Side-chain swaps in a nanobody against a DUF309 protein

The target is a DUF309 domain-containing protein from Bacteroidota: MKTLNDDSEFYEALQKQFPPAEWPLSLQALWYAANKNWKASHEIAQDLNTVIGSWIHAHLHRVEGDAYNAGYWYSRAKRPFAKNDFDEELHEILNYAIQVSY

The starting nanobody, numbered straight along its chain, is: ELQLVESGGGLVQAGGSLTVSCAASGFTFLIYDVGWSRQAPGKERELVAMITSGGSTKYADTVEGRFTISRDNAKNTLYLQMNSLKPEDTAMYYCVAIWRAETTTRIVEKDYWGQGTQVTVSG

Predicted starting complex, target first:
């Protein structure tokens, strides 16, 4: 079942105080990461055993400068260690989430 | 990578008005705090105005009441309306965007800057 049709729905939701409760936890974690609420995002992502969950988890450790843990979670997500800007990576994760929901 | 391109600079008479614009290319403009900084030749760079992702504004004392910052998140565009211009406002005007996050171990901040647009106020 598709949660988002395109990235504009995600970005519109960022202006709300909380992520939509009906969204999968992976999108909620991504919402918190995009709103720069590291702790809330990490609390959700650390328990997700999915590609998206592992990728968000890796991103969060890269943001905090923990390269060892970031590398571990990039490996679990089957992604290379990212080198782009943090917001660019978040956008890549969002695009992946939209594409896999088709 | 966020890219910022300023436009709208030019020569204007003292007392006149001018609007400068900053077009942002990138995916997440709306989550940035964005603003304008200026630098006159031989002077220190001065923050002129900022508007947060939530819409709150802050102005330098030297421009408050004369300049208005605004953002159009749908168009990824930042504006600075400059009224009652003075020769002292002559400077290169830079668009700046700030990405800032607080983690459990550190505060992470990254600035993005445009190449600038020249505003020259004569008379």
């Amino acid at each position: 079942m598709k949660t988002l049709n395109d990235d504009s729905e995600f970005y519109e939701a960022l202006q709300k105080q909380f992520p939509p409760a009906e969204w999968p936890l992976s999108l909620q974690a991504l919402w918190y990461a995009a709103n720069k609420n590291w702790k809330a995002s990490h609390e959700i992502a650390q328990d997700l055993n999915t590609v998206i969950g592992s990728w968000i988890h890796a991103h969060l450790h890269r943001v905090e400068g923990d390269a060892y843990n970031a590398g571990y979670w990039y490996s679990r997500a089957k992604r290379p260690f990212a080198k782009n800007d943090f917001d660019e990576e978040l956008h890549e994760i969002l695009n992946y989430a939209i594409q896999v929901s088709y | 990578e966020l890219q910022l391109v300023e436009s709208g600079g030019g020569l204007v008479q003292a007392g006149g008005s001018l609007t400068v614009s900053c077009a942002a290319s990138g995916f997440t403009f709306l989550i940035y705090d964005v603003g304008w900084s200026r630098q006159a030749p031989g002077k220190e760079r001065e923050l002129v105005a900022m508007i947060t992702s939530g819409g709150s504004t802050k102005y330098a004392d030297t421009v408050e009441g004369r300049f208005t910052i605004s953002r159009d998140n749908a168009k990824n565009t930042l504006y600075l309306q400059m009224n009652s211009l003075k020769p002292e406002d002559t400077a290169m005007y830079y668009c700046v965007a700030i990405w800032r996050a607080e983690t459990t171990t550190r505060i992470v901040e990254k600035d993005y800057w445009g190449q600038g647009t020249q505003v020259t106020v004569s008379g």

Every structure and binding outcome here comes from prediction, and nothing has been measured.

The first design makes two swaps in the nanobody's CDR3 loop, W99V and R106T. Its parent, meaning the best design so far, is the starting sequence, which has no reliable placement on the target and so no contacts to read. The double swap is predicted to perform worse than the parent. It trades two large side chains for short, branched ones, but its own placement is also uncertain, so the cause is unclear.

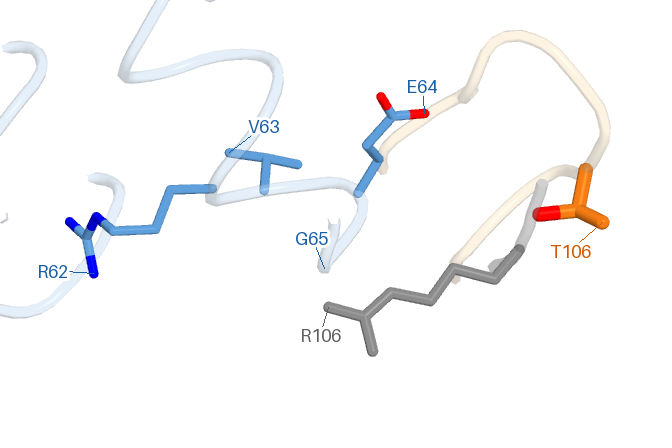
R106T near target R62, V63, E64 and G65, with the old side chain in gray, the new one in orange and target residues in blue. Dashes in these pictures mark polar contacts in a single prediction; only those that persist from model to model count as bonds in the text.

I31L changes a CDR1 isoleucine with no assignable partner. Predicted affinity turns out about the same, and the parent stays. Leucine only moves the branch point of a greasy side chain, and the binding mode remains unresolved.

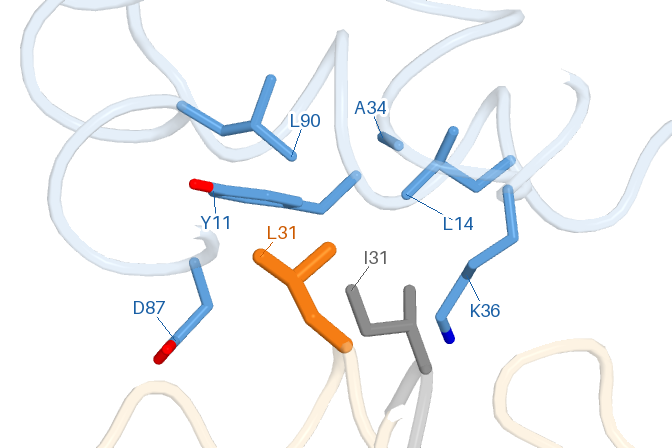
I31L with target Y11, L14, A34, K36, D87 and L90.

Next door, Y32N replaces an aromatic ring with a small polar amide. Computed scoring places it about level with the parent, which is retained. Since neither version docks convincingly, the tie says little about what tyrosine could do in a well-formed interface.

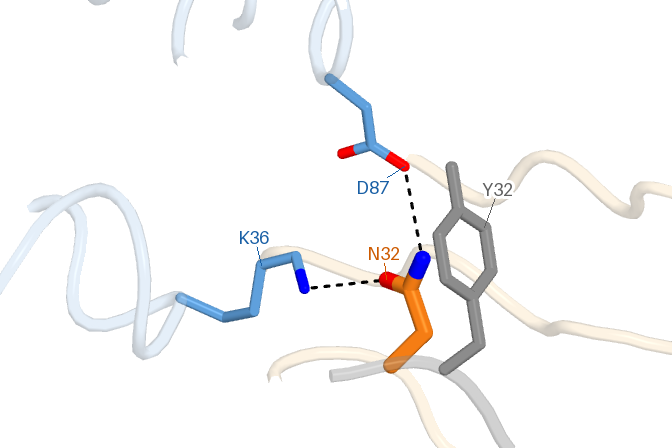
Y32N beside target K36 and D87.

I31W and K110H put a bulky ring in CDR1 and exchange a positive CDR3 side chain for a shorter, mostly neutral one. This form is expected to perform worse than the parent. Either bulk or lost charge could matter, but there is no dependable structure to tell them apart.

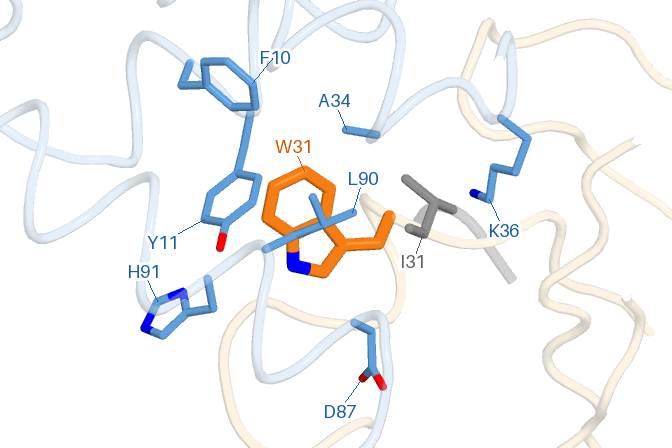
I31W among target F10, Y11, K36, D87, L90 and H91.

F27S and K110A trim both loops, removing a ring from CDR1 and the same charge from CDR3. Modelled affinity turns out lower, with the pose still undetermined. Both designs lacking binder K110 have slipped, which hints at a use for the lysine, although neither changes it alone.

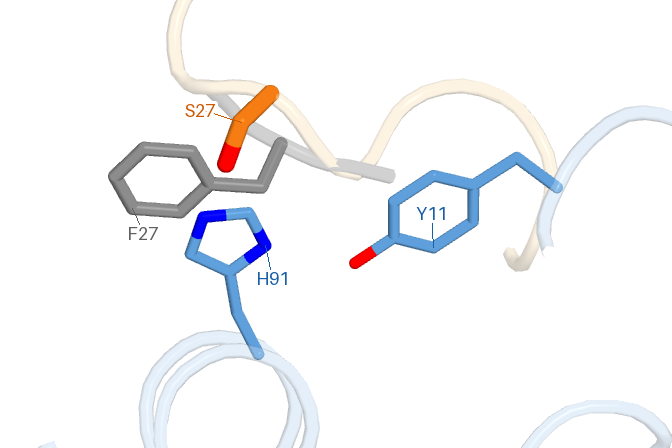
F27S near target Y11 and H91.

W99E and R106N replace a tryptophan with an acid and an arginine with a neutral amide, making CDR3 more negative. The prediction ranks the pair below the parent. Extra negative charge may be unwelcome on a target rich in acidic residues, though no trustworthy contacts back this up.

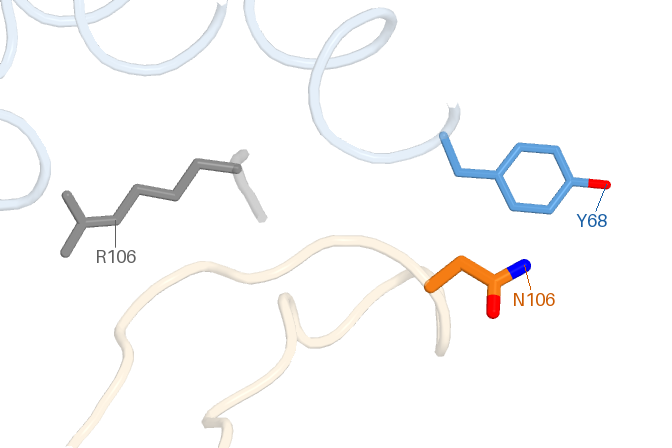
R106N near target Y68, with the old binder laid onto the new pose.

T28N and V108I are milder, keeping one position polar and the other hydrophobic while enlarging each a little. Against the target, this form is predicted to do worse than the parent. Neither complex is well enough defined to explain why.

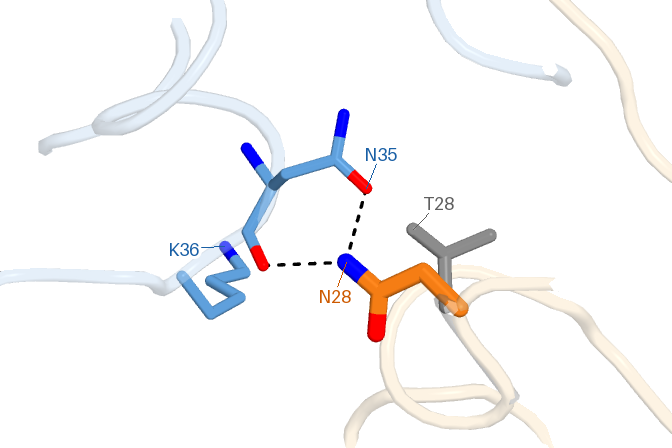
T28N near target N35 and K36, with the old binder superimposed on the new pose.

T103W adds a large ring in the middle of CDR3 and comes paired with K110H. Computed affinity is lower, and the nanobody still has no settled position. Loss of the lysine again accompanies a decline, but the tryptophan could equally be responsible.

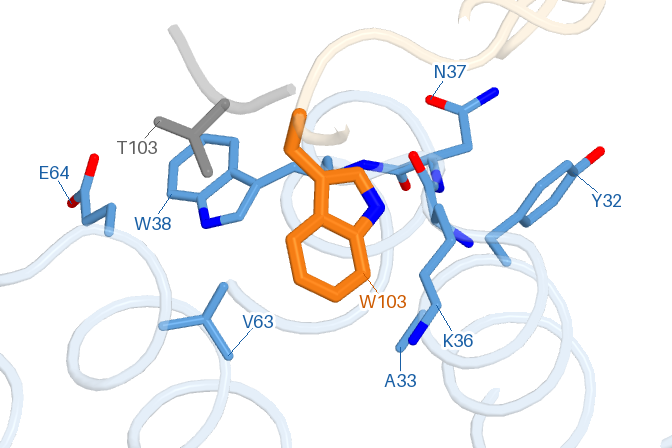
T103W with target A33, K36, N37, W38, V63 and E64.

Another design combines T103W with E102K, which reverses the charge of its neighbor. Scoring of the model places it below the parent. The tryptophan is common to this design and the previous one, so its bulk is a suspect, though the geometry is too uncertain to say more.

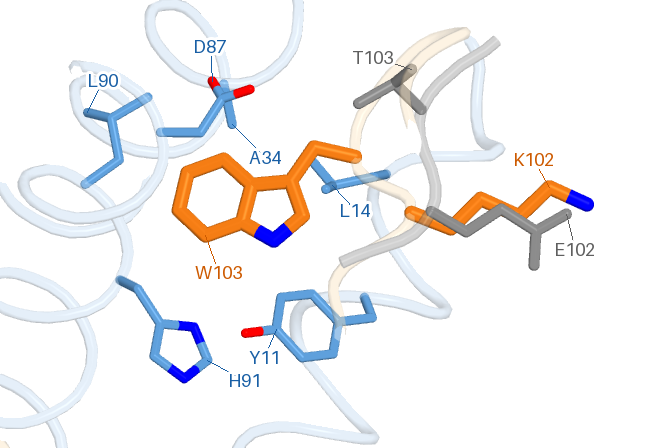
T103W and E102K with target Y11, L14, A34, D87, L90 and H91, the old binder overlaid on the new pose.

I98D and T104P put a charge in place of a hydrophobic residue at the base of CDR3 and stiffen the loop's middle. This form performs worse than the parent in the prediction, with no credible pose to supply a reason. The starting sequence remains the parent.

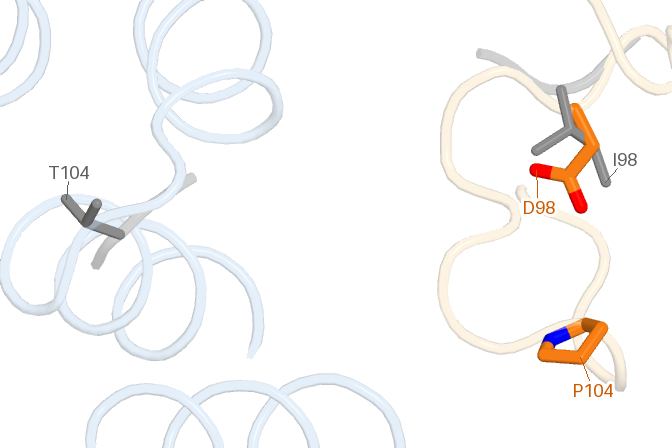
T104P and I98D, with the old binder laid onto the new pose and no target residue close enough to draw.

A101I enlarges a CDR3 alanine whose contacts are likewise unknown. Predicted affinity turns out higher, and this design becomes the parent. The nanobody now takes a definite position, with I101 resting against target K36 and W38. A lysine's hydrocarbon stem and a tryptophan's ring both offer nonpolar surface, and isoleucine probably covers it in a way that alanine's lone methyl group cannot. As the only swap here, A101I gets the credit.

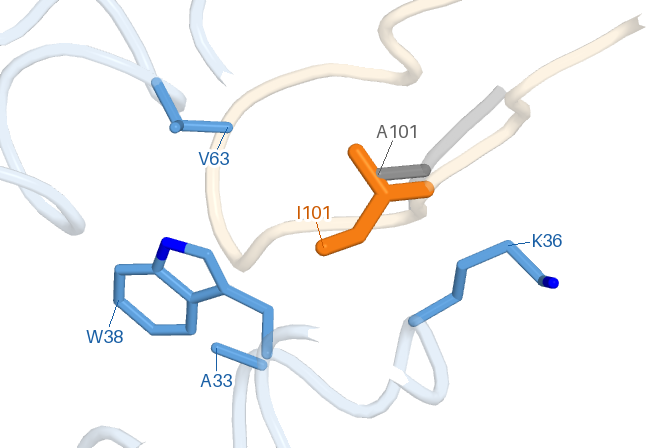
A101I with target A33, K36, W38 and V63.

T104P and T105N alter adjacent CDR3 threonines. In the parent, T104 lies against target W38 and hydrogen bonds to target E64, while T105 bonds to both the side chain and backbone of E64. Computed scoring puts the pair above the parent, and both swaps are carried forward.

P104 keeps the contact with W38 but gives up the hydrogen bond. N105 loses the backbone bond, yet still bonds to E64 and now packs against it too. Proline may hold the loop in a useful shape, or asparagine may fit the glutamate better, and the two effects cannot be separated. Either way, a design can shed hydrogen bonds and still rank higher.

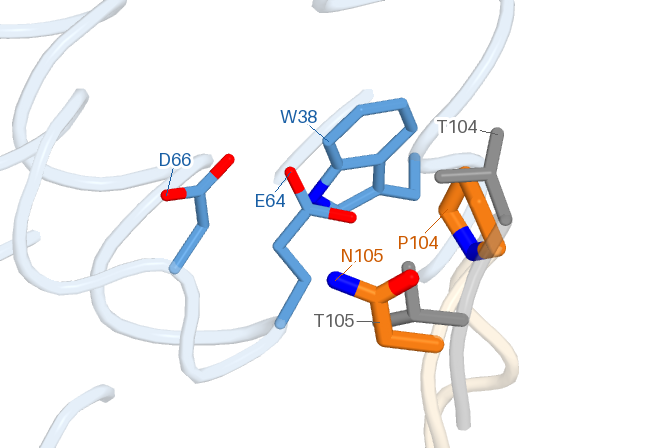
T104P and T105N beside target W38, E64 and D66.

Y32L and T103D each change a contact residue. Binder Y32 leans on target D87 and hydrogen bonds to it, and binder T103 sits against target W38 and E64. The new form is predicted to perform far worse than the parent, and it no longer docks reliably. Leucine has no hydroxyl to offer D87, while aspartate would bring a negative charge up to E64. Either could account for the drop.

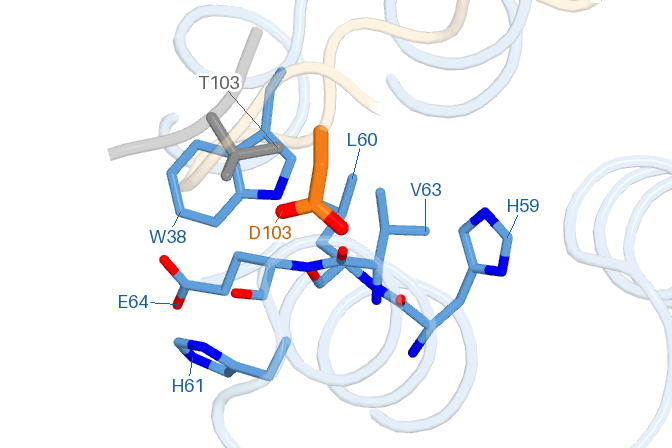
T103D laid onto the parent's pose, with target W38, H59, L60, H61, V63 and E64.

I101A and E102Y restore the original alanine and place a ring beside it. The parent's I101 contacts target K36 and W38, whereas E102 only grazes W38. Modelled affinity following these swaps is lower, so the parent stands.

A101 still reaches K36 but loses W38, and Y102 merely brushes both. CDR1 shifts as well: binder F27 and L30 pick up target Y11 and L14 respectively, while binder I31 leaves Y11. A hydrogen bond from binder S53 to K36 also goes. Given the effect of A101I alone, the missing isoleucine is the likely cause, and a neighboring ring does not appear to replace it.

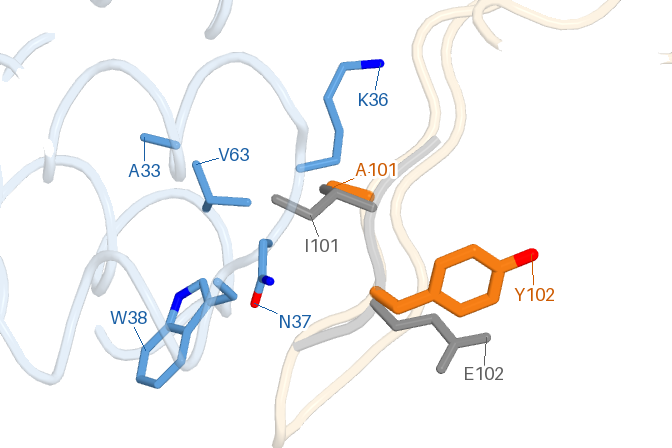
I101A and E102Y with target A33, K36, N37, W38 and V63.

I31F and W99K act on residues that share a partner. Binder I31 touches target Y11 and uses its backbone to hydrogen bond to target K36, while binder W99 lies against K36 and target F86. The prediction places this design far below the parent, with no clear binding mode. Lysine at 99 removes a broad ring and would set one positive charge near another. Phenylalanine might also crowd position 31, so the blame stays open.

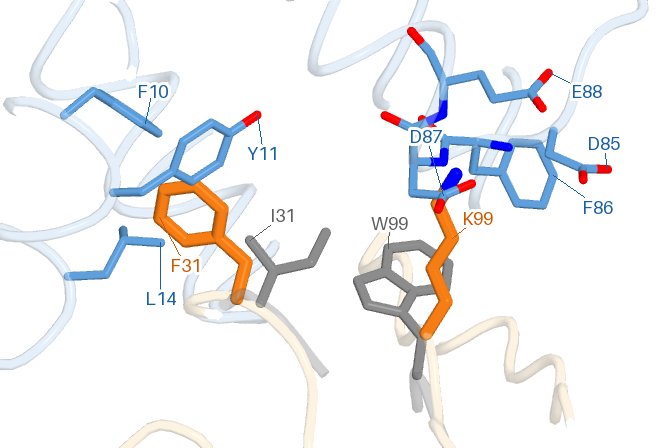
I31F and W99K superimposed on the parent's pose, with target Y11, L14, D85, F86 and D87.

W99F and R106T shrink the ring that meets target K36 and F86 and shorten an arginine. That arginine hydrogen bonds to the backbone of target R62 and V63 and runs alongside target E64. Against the target, this form is expected to perform far worse than the parent, and its placement becomes uncertain. Phenylalanine offers less surface than tryptophan, and threonine is probably too short to reach those backbone atoms, but the pairing hides how much each costs.

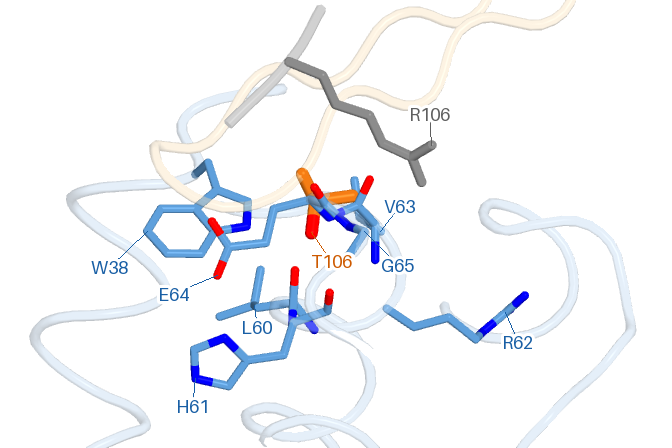
R106T overlaid on the parent's pose, with target W38 and the stretch from L60 to G65.

In CDR1, F29L changes a residue with no consistent target contact, and L30R changes one that rests on target Y11. Computed affinity turns out higher, and both swaps pass into the new parent.

L29 also makes no lasting contact, and R30 packs against target L14. Binder I31 loses its contact with Y11, and binder S53 its hydrogen bond to target K36. These changes do not readily explain the gain. Arginine may suit the target's overall negative charge, though it forms no salt bridge, or leucine may help the loop settle.

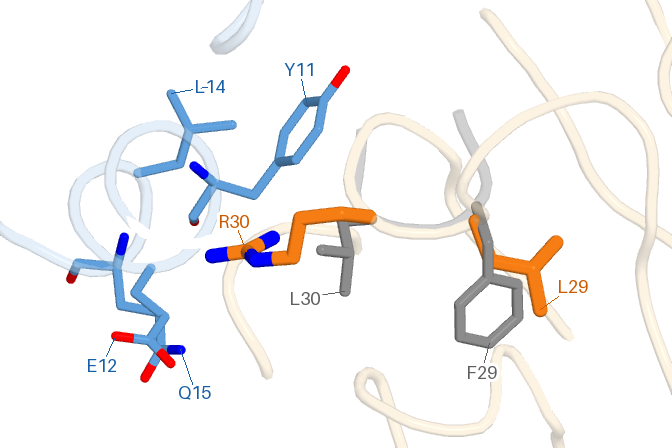
L30R and F29L near target Y11, E12, L14 and Q15.

I101D and N105Y replace the isoleucine on target K36 and W38 and the asparagine that bonds to and presses against target E64. Scoring of the model puts this design far below the parent, and no dependable pose remains. A short, charged aspartate seems a poor match for the surface isoleucine covers, even with a lysine nearby. Tyrosine may also be too large for the place beside E64.

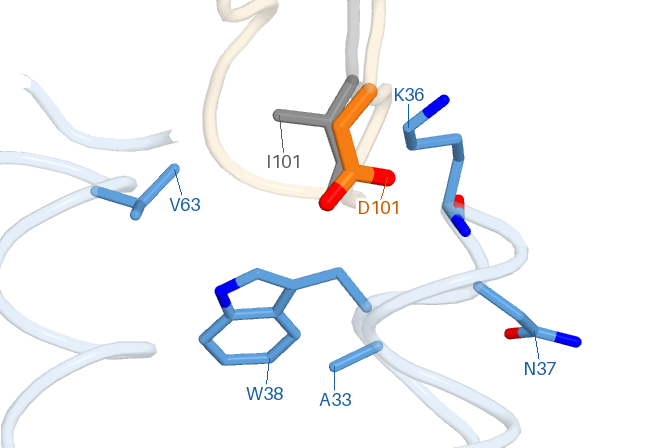
I101D laid onto the parent's pose, with target A33, K36, N37, W38 and V63.

R106Y changes only the arginine that bonds to the backbone of target R62 and V63 and lies along target E64. This form is predicted to perform far worse than the parent and is set aside. Y106 still packs against E64, but the bonds to R62 and V63 are gone.

Elsewhere, binder S53 regains its bond to target K36 as binder W99 loses contact with that lysine, and binder N105 trades packing on E64 for a bond to its backbone. The likely lesson is that arginine's long reach and hydrogen-bond donors matter here, and that filling the space with a ring is not enough. That also fits the poorer designs carrying threonine or asparagine at 106.

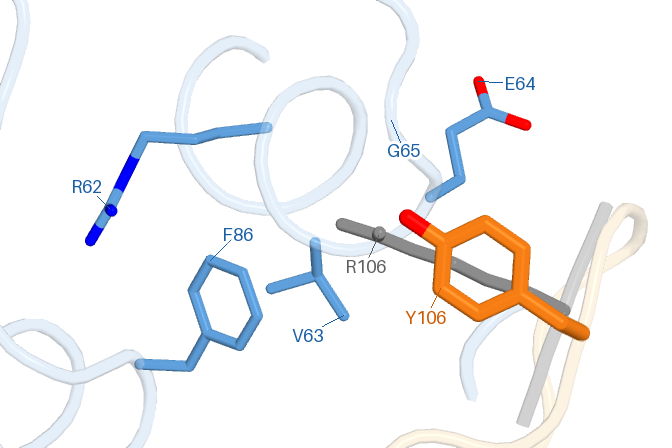
R106Y with target R62, V63, E64, G65 and F86.

The best design overall carries F29L, L30R, A101I, T104P and T105N. Its predicted binding is far better than the start's, and its interface is modelled with moderate confidence.

Its sequence is: ELQLVESGGGLVQAGGSLTVSCAASGFTLRIYDVGWSRQAPGKERELVAMITSGGSTKYADTVEGRFTISRDNAKNTLYLQMNSLKPEDTAMYYCVAIWRIETPNRIVEKDYWGQGTQVTVSG

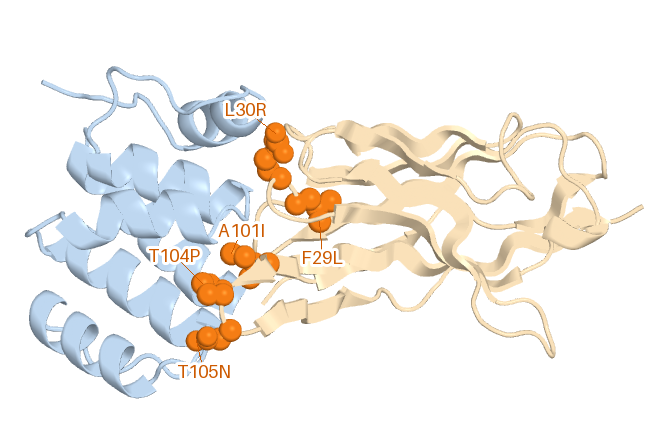
The whole final complex, with the target in pale blue, the binder in pale orange and side chains that differ from the start as orange spheres.

The predictions favor a binder whose CDR3 covers the nonpolar surfaces of target K36, W38, V63 and F86. The clearest evidence is for a sizeable hydrophobic side chain at binder position 101, where isoleucine spans K36 and W38. Binder W99, T103, P104 and V108 extend that packing. The other well-supported choice is arginine at 106, which bonds to the target backbone at R62 and V63. Nearby, proline at 104 and asparagine at 105 are favored as a pair against target W38 and E64.

Around this core, the models favor polar partners for the target's acids: binder Y32 and Y112 hydrogen bond to D87, and binder K110 forms a salt bridge with D85. CDR1 adds packing, with F27 on target E88 and H91, T28 on target Y11, R30 on target L14 and I31 on target H91. These roles rest more on modelled contacts than on isolated swaps.

The predictions argue most directly against shrinking I101 or replacing R106. With less certainty, because those swaps came in pairs, they also discourage acids at binder positions 101 and 103, bulky rings at 103 and 105, and giving up W99, Y32 or K110.